# Mutating a nanobody against GDP-mannose mannosyl hydrolase

A tryptophan on a helix near the C-terminus marks this site on the target, a bacterial GDP-mannose mannosyl hydrolase. Neighboring strands and loops complete the surface that faces our binder, a nanobody.

Target sequence: MAVVTGVGVIIVNPQGEILLGKRCGRHAPFWSIPGGHLDAGETFEQCAQREIAEETGLLIDAPRFVGVSNNLQTWRAEGKHTVSVCLQVAHPGGQAELKEPDKCAEWRWCSPEHLPEPHFEASRTAIRLWLSGQAYLPNA

Starting nanobody: QLQLVESGGGLVQAGGSMRLSCAASGTIRYYSMGWHRQAPGKQRELVAKIRLSFTFYDDSVKGRFTISRDNTKNTVYLQMNSLKVEDTAVYYCAAAPLADGDFDYWGQGTQVTVSS

Modelled complex:
């Protein structure tokens, strides 16, 4: 069973709110930052730009590194093991669209200190790294 | 665009306390705020940072220094307790937009001198 690399993107508006999506399907109704799996040959920034465009229609530029998470909670719960590279970027303007409505029901601007629940643990970890300025939080 | 002015520095005996203030020319609500210091012959180093309700401290000051902010007064504070001679430095207030992560705005600094 392979360990997969994901990229998660914290998109921040001028008020310090972050863009969160409510999942449809298997992970409903969990909230998370947008992102997806790294494709072969992509840089992390290319993956972020592609996934955000695919999911929201937003055209982000120059995302910056936040940190990494080793997502063992989903391994324990579902047998899926990902490592997420977390990036941040300023909101480029425009409205996030529901480009993949079978995967995401809603986009919402939320306070990073009052996350909607239930929230996906990899996403919660990414937000904590961003808030604290730490590049990595060891697993317990 | 955002201008930062530090005050409260000066001479203090080792073991003493001092409070630095940083007044901003505009709202700081949408910024991470930080204090950096530069001792003679050394590189500038981050001492403390506050992002929303989260704080960070360099290990050398942890437990002795406290960063705080008042968004209504657009002011950031650094409370420095149990001061040591090695805390002697110029202290700079800095601001980073929440969306950017880099400290783009800097004050001119205030001197803190700790005597034995």
């Amino acid at each position: 069973m392979a360990v997969v690399t994901g990229v998660g993107v914290i998109i921040v508006n001028p008020q310090g709110e972050i863009l969160l999506g409510k999942r449809c399907g298997r992970h409903a109704p969990f909230w998370s930052i947008p992102g997806g799996h790294l494709d072969a040959g992509e840089t992390f920034e290319q993956c972020a730009q592609r996934e955000i465009a695919e999911e929201t229609g937003l055209l982000i530029d120059a995302p910056r590194f936040v940190g990494v998470s080793n997502n063992l909670q989903t391994w324990r719960a579902e047998g899926k093991h990902t490592v997420s590279v977390c990036l941040q970027v300023a909101h480029p303007g425009g409205q996030a669209e529901l480009k993949e409505p079978d995967k995401c029901a809603e986009w919402r601007w939320c306070s990073p200190e009052h996350l909607p629940e239930p929230h996906f643990e990899a996403s919660r970890t990414a937000i904590r790294l961003w808030l604290s300025g730490q590049a990595y939080l060891p697993n317990a | 665009q955002l201008q930062l002015v530090e005050s409260g520095g000066g001479l203090v005996q080792a073991g003493g306390s001092m409070r630095l203030s940083c007044a901003a020319s505009g709202t700081i609500r949408y910024y991470s705020m930080g204090w950096h210091r530069q001792a003679p012959g050394k590189q500038r180093e981050l001492v403390a940072k506050i992002r929303l309700s989260f704080t960070f401290y360099d290990d050398s000051v942890k437990g002795r220094f406290t960063i705080s902010r008042d968004n209504t007064k657009n002011t950031v504070y650094l409370q420095m307790n149990s001061l040591k001679v090695e805390d002697t430095a110029v202290y700079y207030c800095a601001a980073a937009p929440l969306a950017d992560g880099d400290f783009d705005y800097w004050g001119q600094g205030t001197q803190v001198t700790v005597s034995s």

All structures and changes in binding here come from computation, not experiment. Numbering is sequential along each chain and follows no antibody scheme.

At the start, the nanobody's CDR1 lies against target Pro14 and Gln15. CDR2 covers target Pro112, Glu113, Trp130 and Leu131, while CDR3 reaches Val12, Gly16, Arg64 and Ala90. Each mutant is built on the best design so far, the working design, and compared with it. Mutated residues are always the nanobody's, and the partners they touch are the target's.

1. Pro97→Leu/Ala99→Asn/Asp102→Asn alters CDR3, where Pro97 has no steady partner, Ala99 rests on Val12 and Ala90, and Asp102 forms a salt bridge with Arg64. The mutant is predicted to bind more tightly and becomes the working design. The nanobody shifts: Leu97 lies along Val12, Asn13 and Pro14, and Asn99 hydrogen-bonds to the Trp130 backbone and, through its own backbone, to Gln88. Binder Tyr30 gains a bond to Ser111, while binder Arg51 loses one to Trp130. Together the gains probably outweigh that loss and the broken salt bridge.

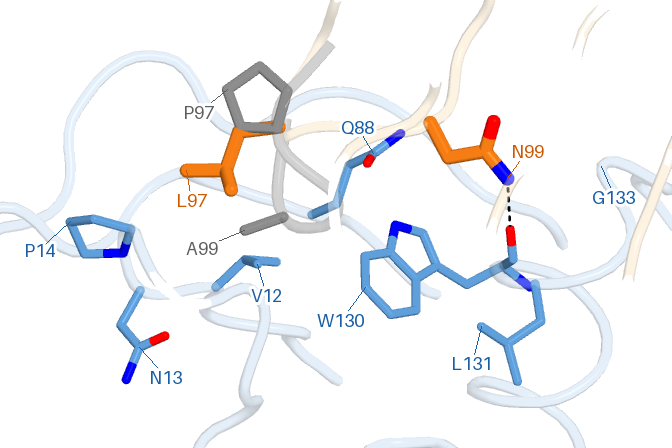
Ala99→Asn and Pro97→Leu near Val12, Pro14, Gln88 and Trp130, with the old binder laid onto the new pose (old side chains gray, new ones orange, target residues blue). In every panel, a dashed line is a polar contact in that particular model; the text counts only contacts that most of the models share.

2. In Ser32→Leu/Leu52→Gly/Phe54→Tyr, the serine has no regular contact, the leucine touches Glu113 and Leu131, and the phenylalanine covers Leu131 and Ser132. Predicted binding is about the same, so the working design stays. Gly52 only grazes Glu113, Tyr54 keeps both helix contacts, and Leu32 finds no partner. Losing the leucine at 52 seems tolerable in this combination.

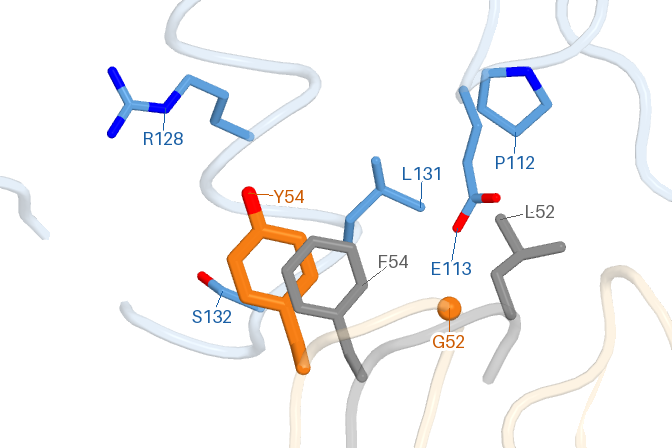
Phe54→Tyr and Leu52→Gly beside target Glu113, Leu131 and Ser132.

3. Leu52→Val/Phe54→Tyr/Asn99→Ala changes the same CDR2 pair, along with the asparagine bonded to Gln88 and Trp130. The modelled interaction holds level, and the mutant is set aside. Val52 brushes its partners and Tyr54 touches only Ser132. Ala99 keeps the backbone bond to Gln88 and leans on Trp130, whose backbone bonds again to binder Arg51, perhaps in compensation.

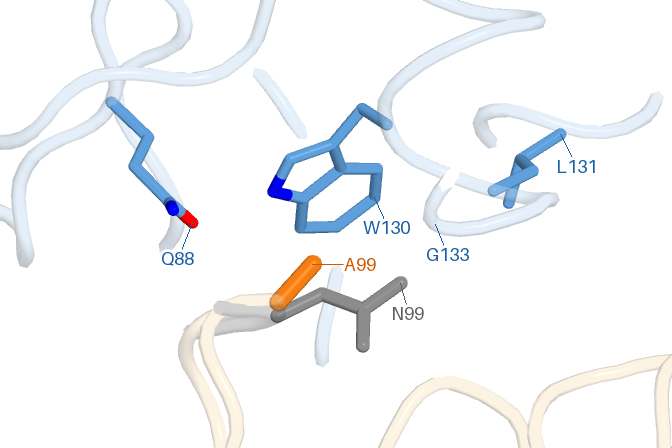
Asn99→Ala with target Gln88 and Trp130.

4. Tyr30→Asn/Asn99→Trp replaces that asparagine again, plus a tyrosine that touches Gly16 and Pro112 and bonds to Ser111. The pair is predicted to impair binding severely. No reliable complex emerges, so contacts cannot be read, but an indole may be too bulky for the space at 99.

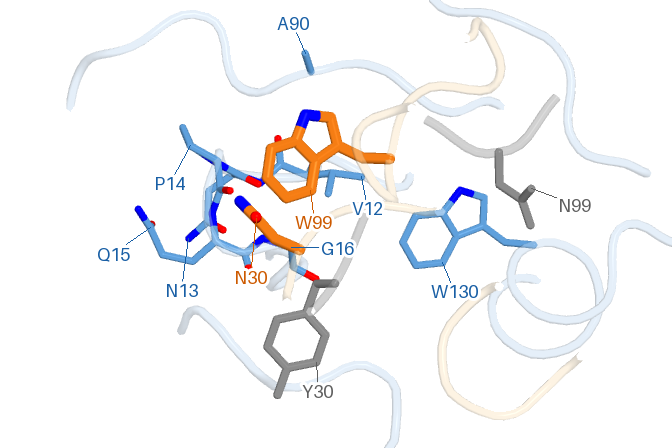
Asn99→Trp and Tyr30→Asn laid onto the earlier design's pose, near target Val12, Gly16 and Trp130.

5. Ala96→Asp/Asn102→Asp adds two carboxylates where Ala96 has no steady contact and Asn102 just reaches Arg64. By the model, this mutant is far less likely to bind, and its placement is uncertain. The starting design accommodates Asp102, so I suspect Asp96, which could disturb the base of CDR3.

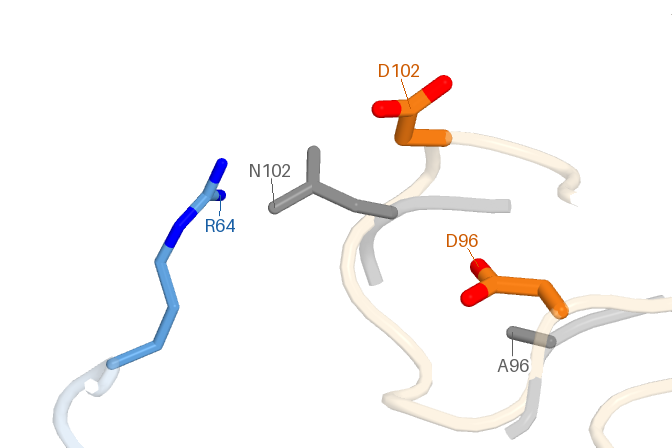
Asn102→Asp and Ala96→Asp with target Arg64.

6. Leu52→Phe/Asn99→Ala enlarges the residue against Glu113 and Leu131 and removes the amide bonded to Trp130. The modelled interaction gets much weaker, with no dependable pose. Since Ala99 is tolerated in mutant 3, crowding by the ring at 52 is the likelier cause.

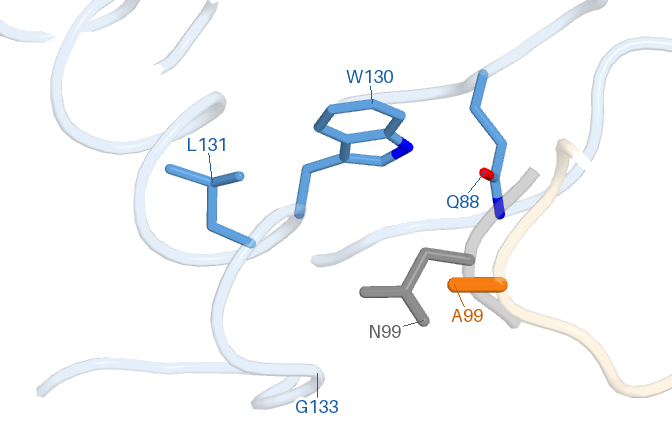
Asn99→Ala beside target Gln88, Trp130 and Leu131.

7. Tyr30→Phe/Phe54→Asn/Leu98→Ser involves all three loops: Tyr30 bonds to Ser111, Phe54 covers Leu131 and Ser132, and Leu98 sits on Gln88 and Val89. Binding is predicted to diminish sharply, and the nanobody cannot be placed with confidence. Losing a hydroxyl and two hydrophobic side chains at once may be too much, though their shares cannot be separated.

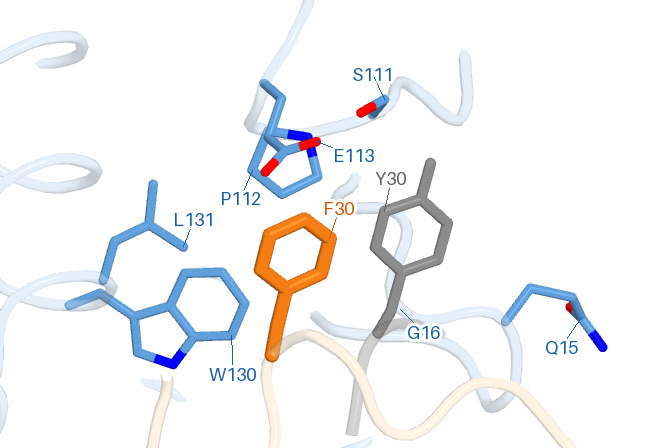
Tyr30→Phe near target Gly16, Ser111 and Pro112.

8. Of the residues changed in Phe54→Tyr/Phe103→Trp/Asp104→Pro, only Phe54 steadily touches the target, at Leu131 and Ser132. The set is predicted to improve binding and is carried forward. Tyr54 keeps the same partners and the other two gain none, so the contacts do not explain the result. Trp103 and Pro104 might steady CDR3.

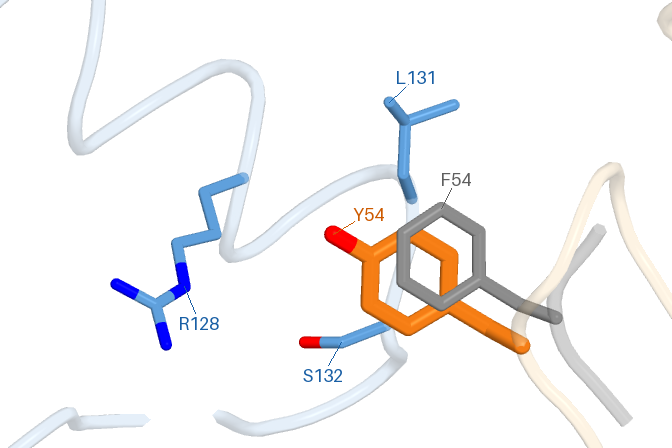
Phe54→Tyr beside target Arg128, Leu131 and Ser132.

9. Leu52→Tyr/Leu97→Met exchanges two leucines, the first against Glu113 and Leu131, the second against Pro14. The mutant is predicted to bind far more weakly and has no well-defined pose. This again suggests that a ring fits poorly at 52, although the more flexible methionine could contribute.

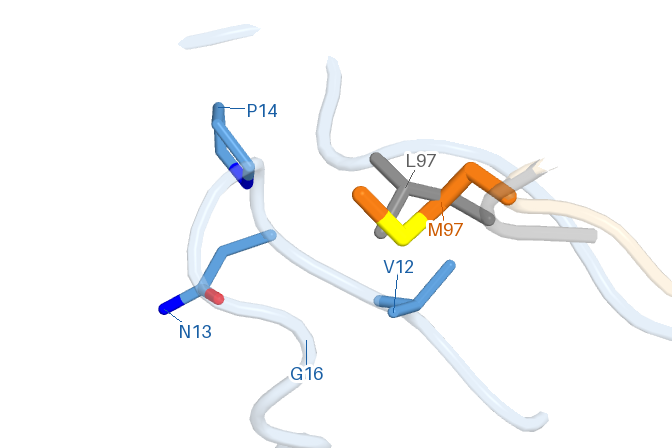
Leu97→Met near target Val12, Asn13 and Pro14.

10. Leu52→Phe/Tyr54→Phe/Leu98→Phe puts phenylalanine at two positions touching Leu131 and at a third that rests on Val12, Gln88 and Val89. The model makes binding much less likely and offers no trustworthy arrangement. Phe54 serves in earlier designs, so extra bulk at 52 or 98 is the more plausible trouble.

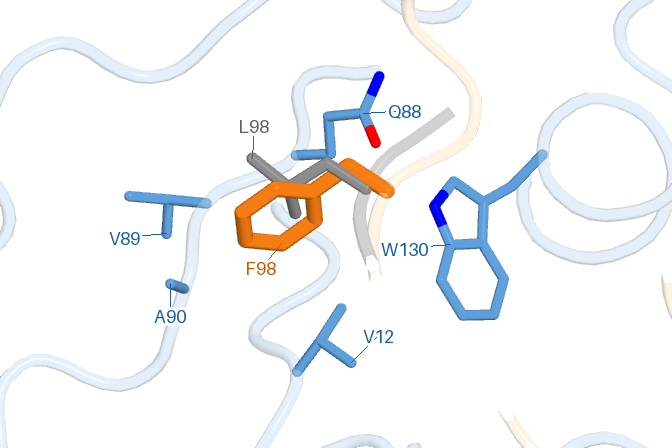
Leu98→Phe laid onto the earlier design's pose, with target Val12, Gln88 and Val89.

11. Tyr54→His/Asp100→Leu changes the ring on Leu131 and Ser132 and the aspartate that now forms a salt bridge with Arg64. A large loss of binding is predicted, and the pose is unresolved. Leucine cannot pair with arginine's charge, which is a likely cost, and the smaller histidine may also cover the helix less well.

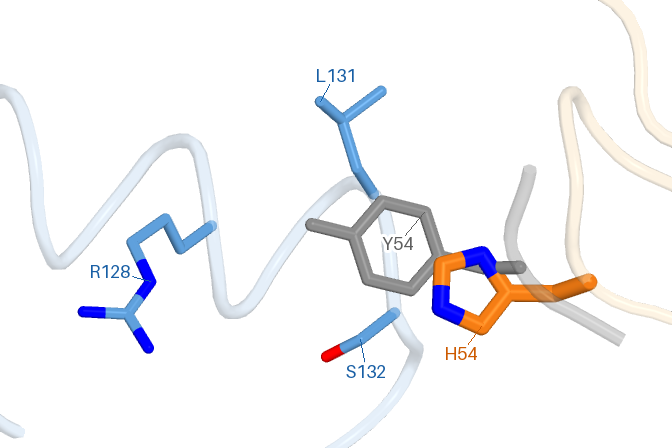
Tyr54→His with target Arg128, Leu131 and Ser132.

12. Tyr30→Phe/Leu52→Gly removes the hydroxyl bonded to Ser111 and the side chain against Glu113 and Leu131. The modelled interaction becomes far weaker. Phe30 still lies on Gly16, Pro112 and Glu113 but makes no hydrogen bond, and Gly52 has no lasting contact. Glycine is tolerated in mutant 2, so the missing bond, or both losses together, may be responsible.

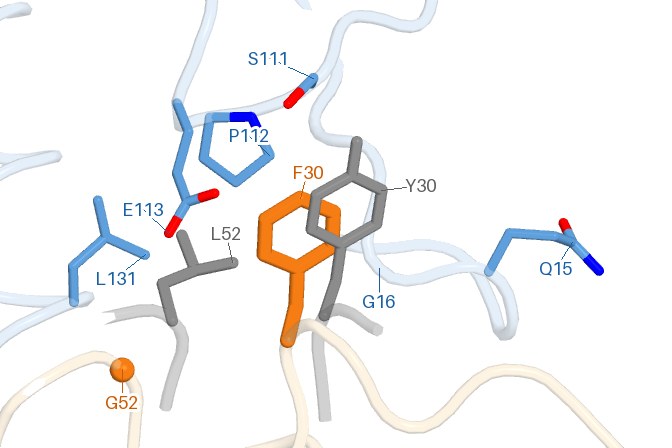
Tyr30→Phe and Leu52→Gly near target Ser111, Glu113 and Leu131.

13. Tyr30→His/Asn99→Ala swaps the side chains that bond to Ser111 and Trp130. This is predicted to diminish binding. The nanobody moves, with His30 bonding to the Pro14 backbone and Ala99 returning to Val12 and Ala90. Binder Arg29 loses its salt bridge to Glu113, and binder Leu97 leaves Pro14. The contacts partly resemble the starting ones, suggesting that the two replaced side chains jointly help hold the newer pose.

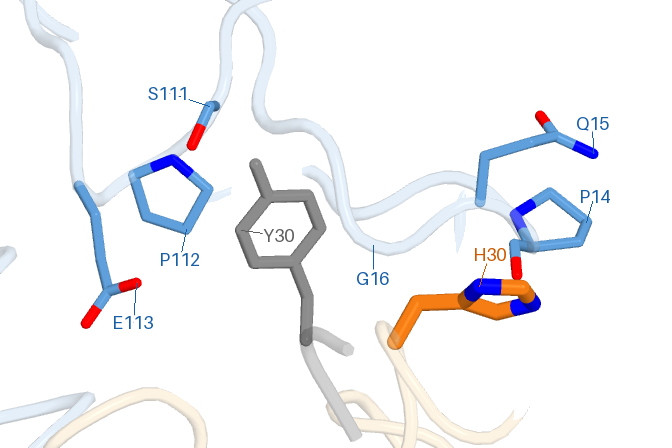
Tyr30→His with target Pro14, Gln15 and Ser111.

14. In Tyr30→Asn/Met33→Val, the tyrosine spans Gly16, Ser111, Pro112 and Glu113, while the methionine has no steady partner. The pair is predicted to boost binding, and both mutations join the working design. Asn30 bonds to the Gln15 backbone and rests on Gly16. A short amide may suit this loop's backbone, though Val33, still without a contact, could help from within the fold. Trp99 now looks the likelier culprit in mutant 4.

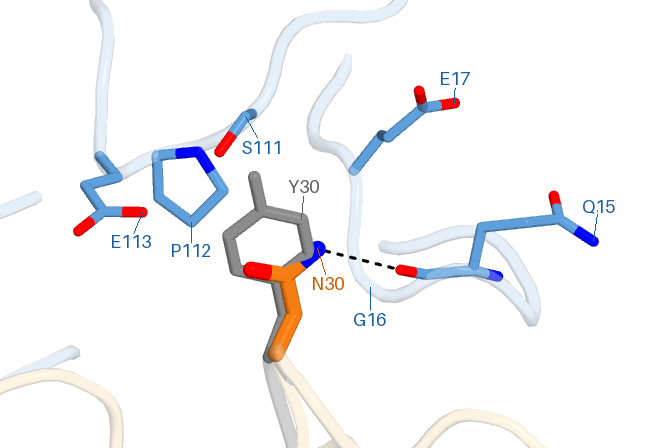
Tyr30→Asn beside target Gln15, Gly16 and Ser111.

15. Ser32→Leu/Phe56→Asn changes two residues that make no regular contact with the target. The modelled interaction gets stronger, and both are kept. Asn56 merely skims Ser132 and Leu32 has no partner, but binder Asn99 adds a hydrogen bond to Gln88 and settles against Trp130. The benefit may therefore be indirect.

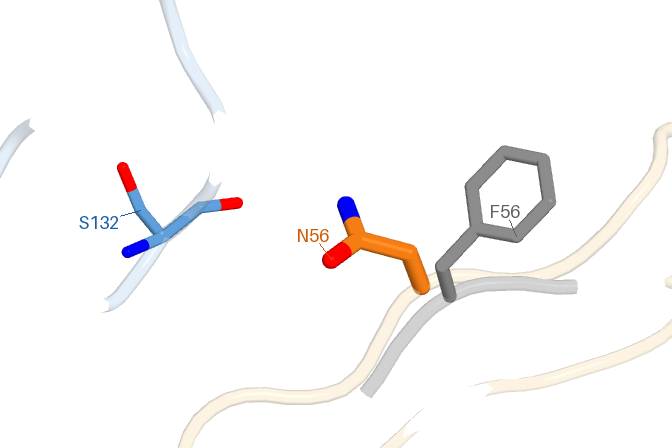
Phe56→Asn with target Ser132.

16. Tyr31→Trp/Ser53→Gly replaces a tyrosine bonded to the Pro14 backbone and a serine that now lacks a steady contact. Predicted binding is essentially unchanged, and neither mutation is retained. Trp31 bonds to the same backbone, so either ring can apparently do the job.

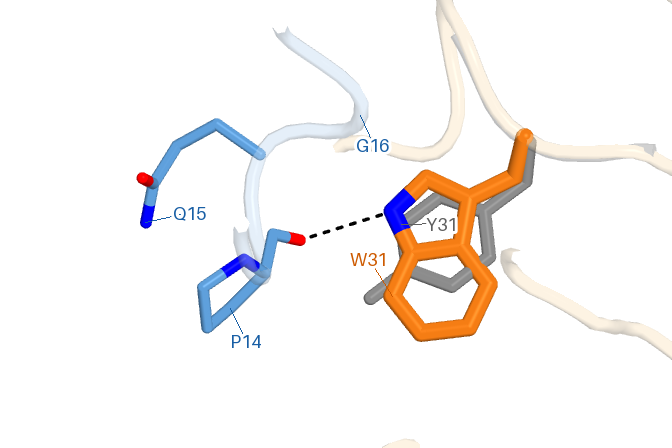
Tyr31→Trp near target Pro14, Gln15 and Gly16.

17. Leu52→Glu/Asn99→Asp introduces acids where the leucine touches Pro112, Glu113 and Leu131 and the asparagine bonds to Gln88 and Trp130. The pair is predicted to impair binding greatly. Glu52 sits close to the like-charged Glu113, Asp99 keeps only its backbone bond to Gln88, and binder Asn30 loses a bond it has formed with Ser111. Charge repulsion probably contributes, as may aspartate's inability to donate a side-chain hydrogen bond.

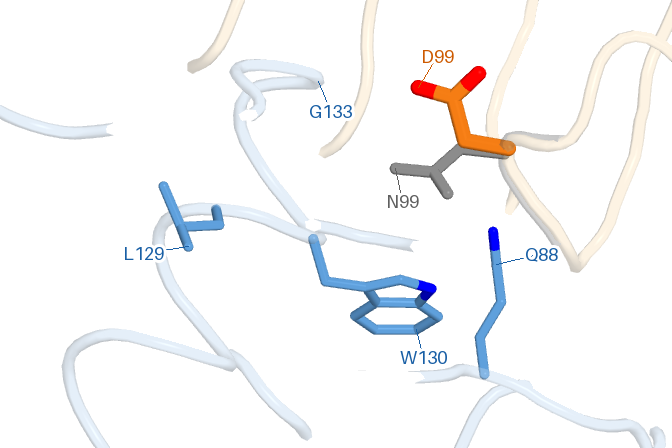
Asn99→Asp beside target Gln88, Leu129 and Trp130.

The best design is mutant 15, which is predicted to bind far more tightly than the starting nanobody. It accumulates the mutations of mutants 1, 8, 14 and 15.

Final nanobody: QLQLVESGGGLVQAGGSMRLSCAASGTIRNYLVGWHRQAPGKQRELVAKIRLSYTNYDDSVKGRFTISRDNTKNTVYLQMNSLKVEDTAVYYCAAALLNDGNWPYWGQGTQVTVSS

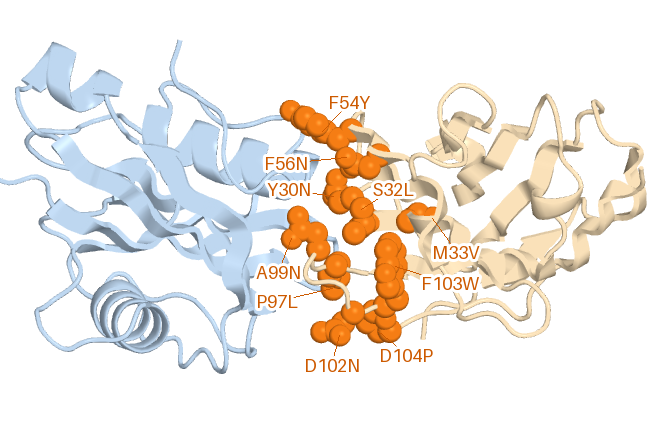
The whole final complex, with the target pale blue, the binder pale orange and side chains that differ from the start as orange spheres.

Against this target, the predictions favor a CDR3 with leucines at 97 and 98 to cover target Val12, Pro14 and Val89. Beside them, they favor an amide at 99 to bond to Gln88 and the Trp130 backbone, and an acid at 100 to pair with Arg64. In CDR1 the preferred contacts are mostly polar: Arg29 pairs with target Glu113, Asn30 bonds to Gln15 and Ser111, and tyrosine or tryptophan at 31 bonds to the Pro14 backbone. CDR2 covers the target helix from Trp130 to Ser132 with Arg51, a moderately sized aliphatic residue at 52, and tyrosine or phenylalanine at 54.

The predictions disfavor mutants with a ring or an acid at binder position 52, tryptophan or aspartate at 99, phenylalanine or histidine at 30, or aspartate at 96, as well as those that give up Leu98 or Asp100. Every mutant combines several mutations, so each of these single-position preferences remains an inference.